# Side-chain preferences of a minibinder against a lipoprotein

The target is a lipoprotein, or one domain of it: MKKWIVMGCIVLLAACAASESQLVQEGNWYQIGYQDAVTGHTQRSYKSLMELGSAKLGDYEQGYQKGLEQYCNPDVAYQIGLSGQYYEGICEGTEQAQRFRMEWQRGWNEYNQ

The starting design is a 91-residue minibinder: SLLKRLKILLEAVEDDEESDYANVYYQILRIFMEQIIKAGDEGDPEVSDELVEVAKAGIKILKAVQAEGDDKKLRKALIKVLKALIKVLEQ

Backbone model:
């Protein structure tokens, strides 16, 4: 059965993709960037964004930074790991990166037990 | 267990009194609810039809509330959905 590993990866990607076409239609690139960050995904390339539509790259970057501020908090990192979400490293370079990674690892270890 | 993980998440959401992390918690809860629905569709005897229905309703409600952009309202909705899931699991 491919259910939980594939389901976990597909769910994360599908959640971003499911709302994405509506946000592109609305021209809400801030929200697209915000959603990438709060789902724990790395920032998309400018080429990838322009393939979606007439991307407002500055808005995307501002939204991404806002989402990073919420995601890269060690207080939530344990819950992220406990849910089975893999850490893509998006918090590296932040002031709290080491504490975030440690708490994520603690949750991830419990998820896999 | 799923019950324990949901209780831990509920405590975390309740401790976020200013709703600073409601959107991250929404993504986390959505993962759990989608796992519940998938397991129910595959006939897992540990997952009741009632649990699946609460998870489906929760996704619909939380998506609508998240779209409003009111993080305090989202936090309150998260708490209600979490409590409903826990209640079913404790039956």
């Amino acid at each position: 059965m491919k259910k939980w590993i594939v389901m976990g990866c597909i769910v994360l990607l599908a959640a971003c993709a499911a709302s994405e076409s509506q946000l592109v239609q609305e021209g809400n690139w801030y929200q697209i960037g915000y959603q990438d960050a709060v789902t724990g995904h790395t920032q998309r390339s400018y080429k990838s964004l322009m393939e979606l539509g007439s991307a407002k790259l500055g808005d995307y970057e501002q939204g991404y930074q806002k989402g990073l501020e919420q995601y890269c908090n060690p207080d939530v990192a344990y819950q992220i790991g406990l849910s089975g979400q893999y850490y893509e490293g998006i918090c590296e370079g932040t002031e709290q990166a080491q504490r975030f990674r440690m708490e994520w690892q603690r949750g991830w270890n419990e998820y896999n037990q | 267990s799923l019950l324990k993980r949901l209780k831990i998440l509920l405590e975390a959401v309740e401790d976020d009194e200013e709703s600073d992390y409601a959107n991250v918690y929404y993504q986390i809860l959505r993962i759990f609810m989608e796992q519940i629905i998938k397991a129910g569709d595959e006939g897992d005897p540990e997952v009741s039809d009632e649990l699946v229905e609460v998870a489906k309703a929760g996704i619909k409600i939380l998506k609508a509330v998240q779209a409003e952009g009111d993080d305090k309202k989202l936090r309150k909705a998260l708490i209600k959905v979490l409590k409903a899931l826990i209640k079913v699991l404790e039956q």

The site is mostly helical and includes target residues Y34 to T39, Q70 to Q85, E110 and Y111. The binder meets it through helix 2, the preceding loop and part of helix 1. All structures here are computer models, and all effects on binding are predicted from them rather than measured.

## 1. Y25F and E42R

In binder helix 2, Y25 rests against target V76, while E42 has no stable contact. The calculation ranks the variant level with the start, which is retained. F25 still meets V76, suggesting that the hydroxyl contributes little.

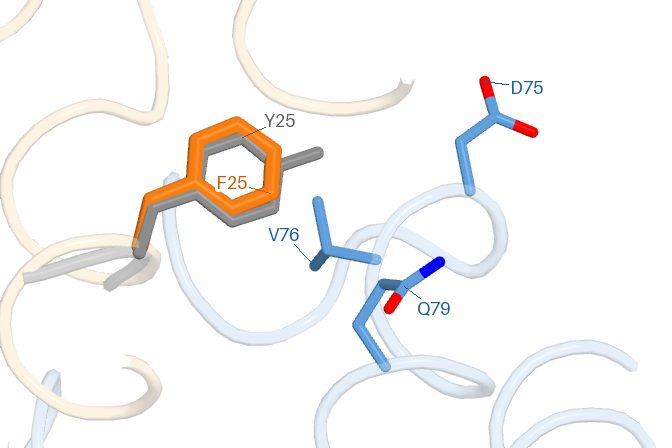
Y25F is shown with the old side chain in gray, the new in orange, and target D75, V76 and Q79 in blue. The close-ups each come from a single predicted structure, whose polar contacts are dashed; the discussion ignores those that don't recur across predictions.

## 2. I28P and D41A

Binder I28 lies against target Q79 and I80, whereas D41, further along helix 2, has no lasting partner. The pair is expected to hurt. No reliable binding geometry emerges, plausibly because proline lacks the amide hydrogen needed within a helix.

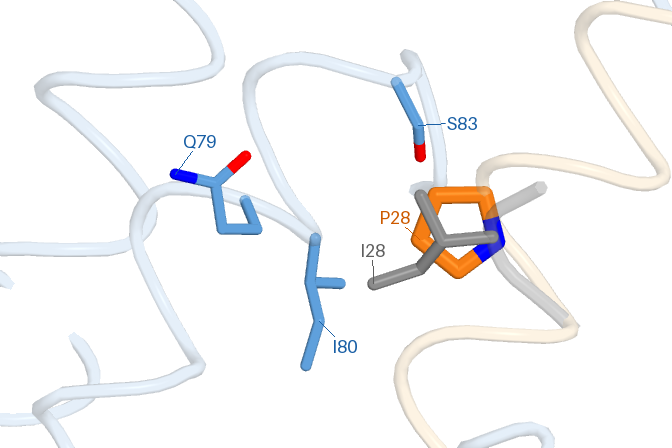
I28P is shown with target Q79, I80 and S83.

## 3. Y21E and R30L

The binder's loop residue Y21 touches target Q70, N73 and V76 and hydrogen-bonds to N73; R30 in helix 2 makes no consistent contact. The ranking hardly moves, and neither mutation is kept. E21 loses V76 but preserves the other interactions, which may be sufficient, while L30 only grazes target L12.

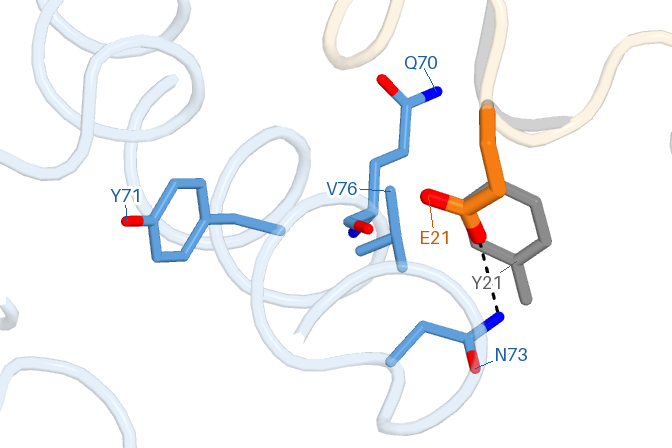
Y21E appears beside target Q70, Y71, N73 and V76.

## 4. Q27N and I28P

These helix 2 neighbors contact different target helices: Q27 meets T39, and I28 meets Q79 and I80. The calculation disfavors the variant. Again the binder cannot be placed with confidence, making the shared proline the likely cause.

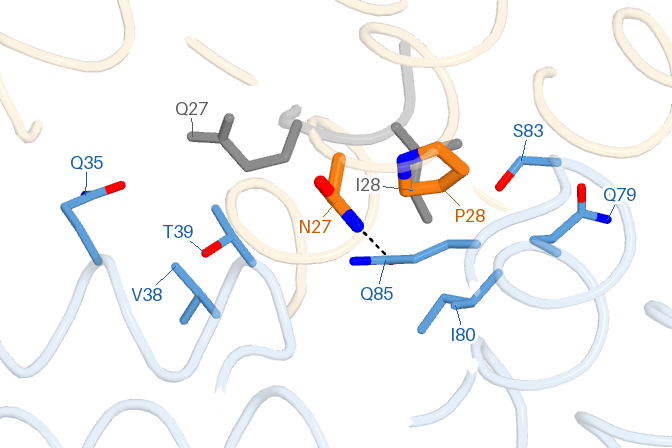
Q27N and I28P are drawn with target T39, Q79 and I80.

## 5. D20Q and Y25W

D20 in the binder's loop brushes target Q70, and Y25 leans on target V76. No clear change is predicted, so the start remains the best design so far. W25 additionally reaches target Q79, but Q20 has no stable partner and binder V24 loses target Y71, so gains and losses may cancel.

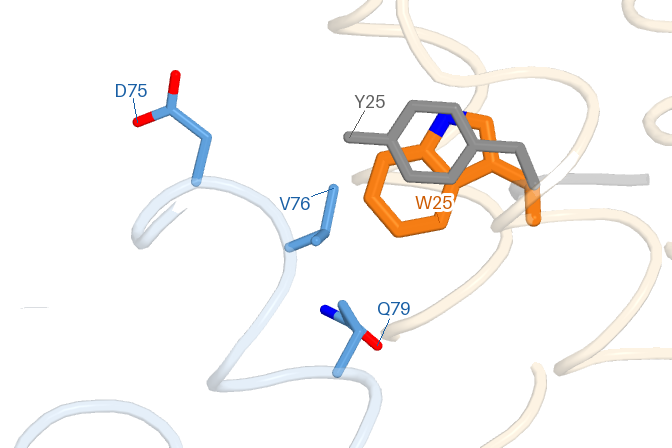
Y25W is shown near target D75, V76 and Q79.

## 6. D20E and F32M

Binder D20 lightly touches target Q70, while F32 in helix 2 sits against target S83. This variant ranks higher and becomes the best design so far. Both new residues keep those contacts, and binder K4 gains a salt bridge to target E110. Flexible methionine may fit beside the small serine more easily than a rigid ring, although neither mutation is tested alone.

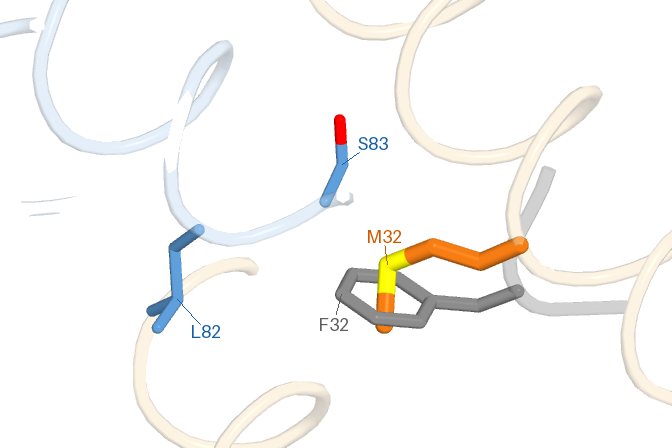
F32M appears with target L82 and S83.

## 7. Y25Q and K63L

Binder Y25 contacts target V76, and K63 in helix 3 skims target A18. The calculation is essentially indifferent, and the pair is not retained. L63 settles against target A17 while Q25 disengages, suggesting that the ring at 25 is dispensable or that its loss is offset.

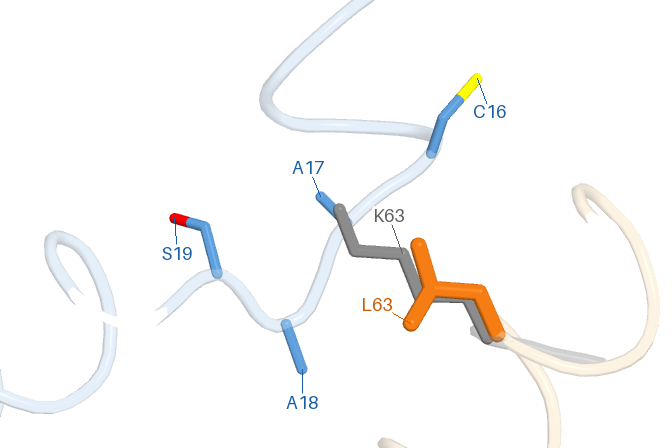
K63L is drawn beside target C16, A17, A18 and S19.

## 8. Q27N and D41K

Binder Q27 now hydrogen-bonds to target Q35 and touches V38 and T39; D41 has no regular partner. The mutations are expected to help, and both are carried forward. The shorter N27 keeps only T39 and K41 remains unengaged, so the contacts do not explain the gain.

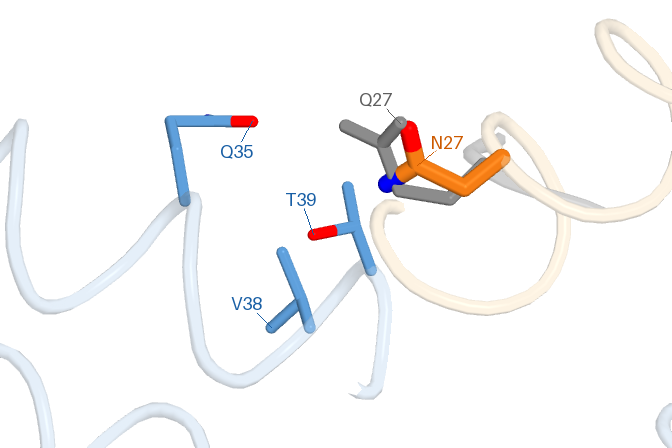
Q27N is shown with target Q35, V38 and T39.

## 9. K4R and Y26R

K4 in binder helix 1 forms a salt bridge with target E110, while Y26 in helix 2 has no persistent contact. Strongly favored by the calculation, this variant becomes the best design so far. R4 keeps the bridge, and R26 finds no stable partner. Elsewhere, binder N23 gains contact with target V38, and binder Q35 hydrogen-bonds to target Y111. Arginine's broad guanidinium group may pair better with the carboxylate, but either mutation could be responsible.

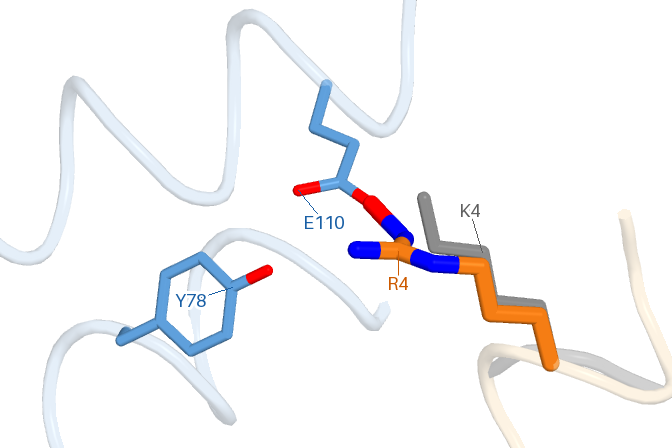
K4R appears beside target Y78 and E110.

## 10. V24I and Y25L

In helix 2, V24 nestles among target V38, Q70, Y71, V76 and I80, and Y25 adjoins V76. The variant ranks far lower. I24 keeps the same neighbors, but L25 leaves V76, and binder E20 and Y21 lose their interactions with target Q70, although binder A64 gains target C16. Since Y25Q was tolerated in variant 7, isoleucine's extra carbon may be crowding the pocket and displacing the loop.

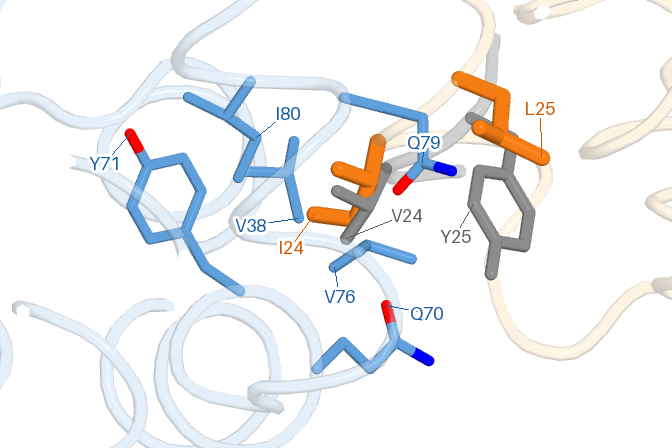
V24I and Y25L are drawn among target V38, Q70, Y71, V76 and I80.

## 11. N23F and I28T

Binder N23, early in helix 2, hydrogen-bonds to target Y34 and touches Y34 and V38; I28 covers target Q79 and I80. Together the mutations are expected to hurt greatly. F23 keeps both neighbors without the hydrogen bond, and T28 trades its partners for target S83. These losses probably outweigh new contacts from binder L9 and Y25 to target Q79, and a hydrogen bond from binder Q66 to target Q35.

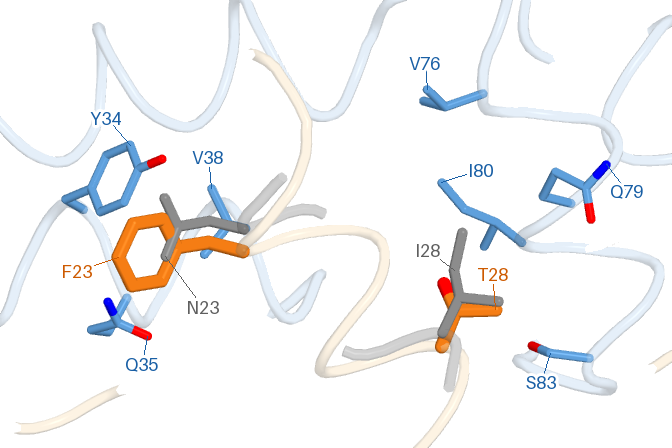
N23F and I28T are shown with target Y34, V38, Q79, I80 and S83.

## 12. R5Y and I8F

In binder helix 1, R5 lies along target L82 and Y111, and I8 also meets L82. The calculation disfavors this pair. Y5 contacts target L82 and E110, and F8 shifts to target Y78 and Q79. Binder A12 loses target Q79 and binder V24 loses target I80, suggesting that the bulky rings disturb how both helices sit.

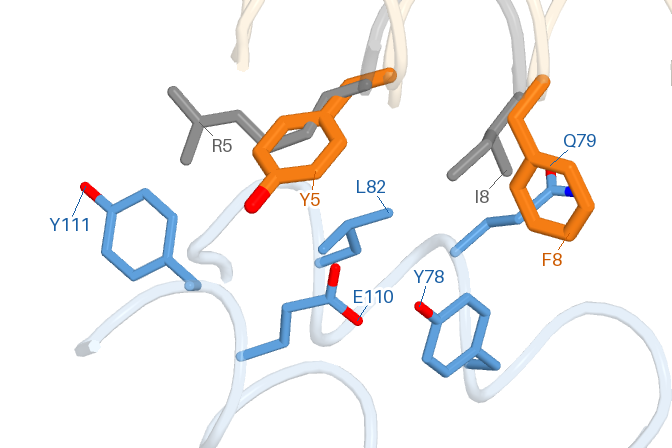
R5Y and I8F appear with target Y78, Q79, L82, E110 and Y111.

## 13. R4K and R5A

Binder R4 pairs with target E110, and R5 spans target L82 and Y111. Replacing both lowers the ranking. K4 maintains the salt bridge, but A5 reaches only L82. Binder I8 moves from target L82 to Y78, and binder A12 loses target Q79. Shortening residue 5 may loosen helix 1, though the return to lysine could also contribute.

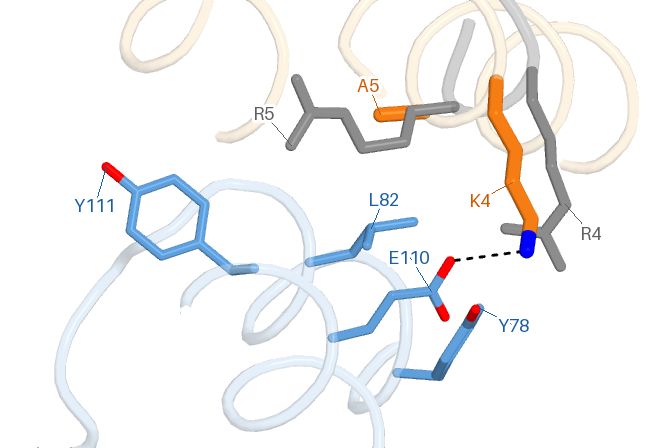
R4K and R5A are drawn near target Y78, L82, E110 and Y111.

## 14. R5A and E20D

Binder R5 touches target L82 and Y111, while E20 in the loop has a backbone hydrogen bond with target Q70. This combination is expected to hurt. D20 preserves that bond, whereas A5 again misses Y111, the likelier source of the penalty.

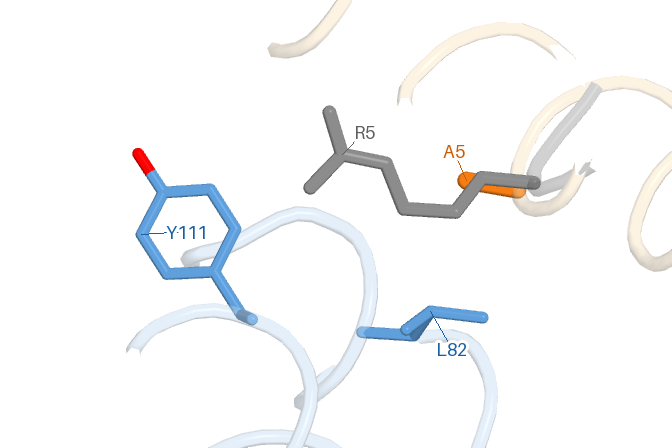
R5A is shown beside target L82 and Y111.

## 15. R5K and N27D

Binder R5 rests on target L82 and Y111, and N27 on target T39. The variant ranks below the best design so far. D27 keeps T39 and adds a hydrogen bond to target Q85, but K5 loses Y111, and binder Q35 no longer hydrogen-bonds to that tyrosine. Positive charge alone may be insufficient at position 5, although the new carboxylate could also carry a cost.

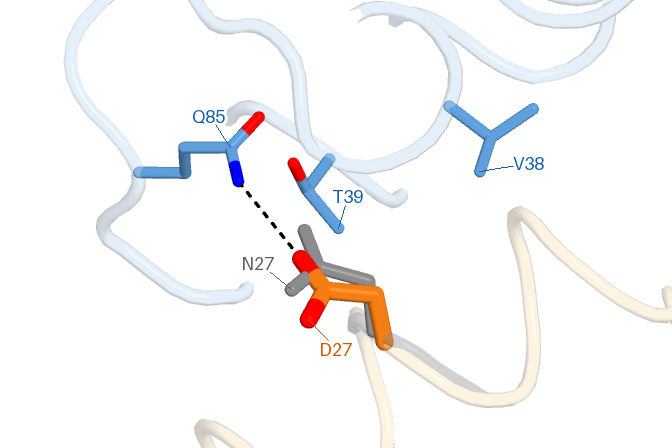
N27D appears with target V38, T39 and Q85.

## 16. V24W and N27F

Binder V24 occupies the pocket formed by target V38, Q70, Y71, V76 and I80, and N27 borders target T39. The calculation strongly disfavors the variant. It yields no trustworthy arrangement of the complex, probably because the large rings cannot fit where helix 2 approaches the target closely.

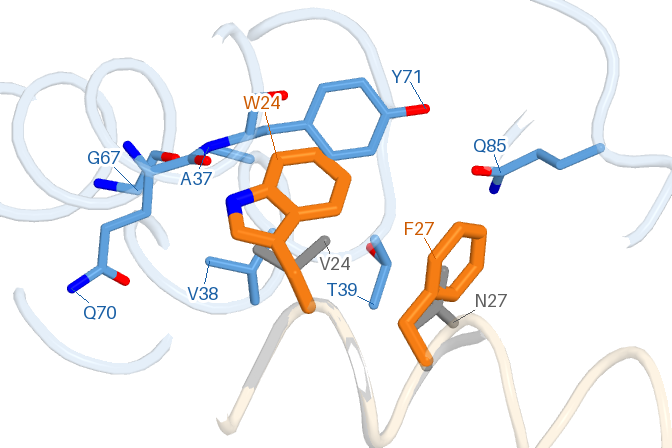
V24W and N27F are laid onto the earlier design's pose, with target V38, T39, Q70, Y71 and Q85.

## The resulting design and what the target prefers

Variant 9 is the best overall and ranks far above the start. It carries D20E, F32M, Q27N, D41K, K4R and Y26R: SLLRRLKILLEAVEDDEESEYANVYRNILRIMMEQIIKAGKEGDPEVSDELVEVAKAGIKILKAVQAEGDDKKLRKALIKVLKALIKVLEQ

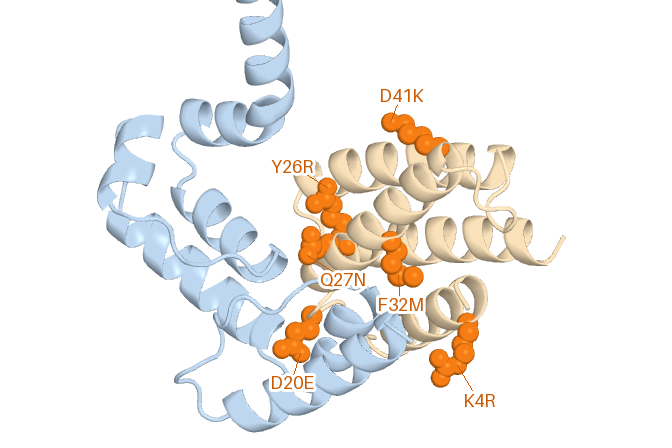
The final complex shows the target in pale blue, the binder in pale orange, and side chains that differ from the start as orange spheres.

The predictions favor a closely fitted helix 2, with compact valine at binder position 24 in the pocket around target V38, V76 and I80, and hydrophobic isoleucine at 28 against target Q79 and I80. Small amides suit position 23, which hydrogen-bonds to target Y34, and position 27, beside target T39. Binder I31, M32 and Q35 gather at target S83, with Q35 hydrogen-bonding to its backbone and to target Y111.

On helix 1, the favored design has arginine at 4 to pair with target E110, arginine at 5 to span target L82 and Y111, and an aliphatic residue at 8 against L82. In the loop, binder positions 20 and 21 engage target Q70 and N73, and both appear to tolerate some substitution, as does position 25.

Because the mutations come in pairs, these individual preferences remain inferences. Within that limit, the predictions argue against proline within helix 2, extra bulk at 24, aromatic rings at 5, 8, 23 or 27, and replacements at 5 that give up target Y111.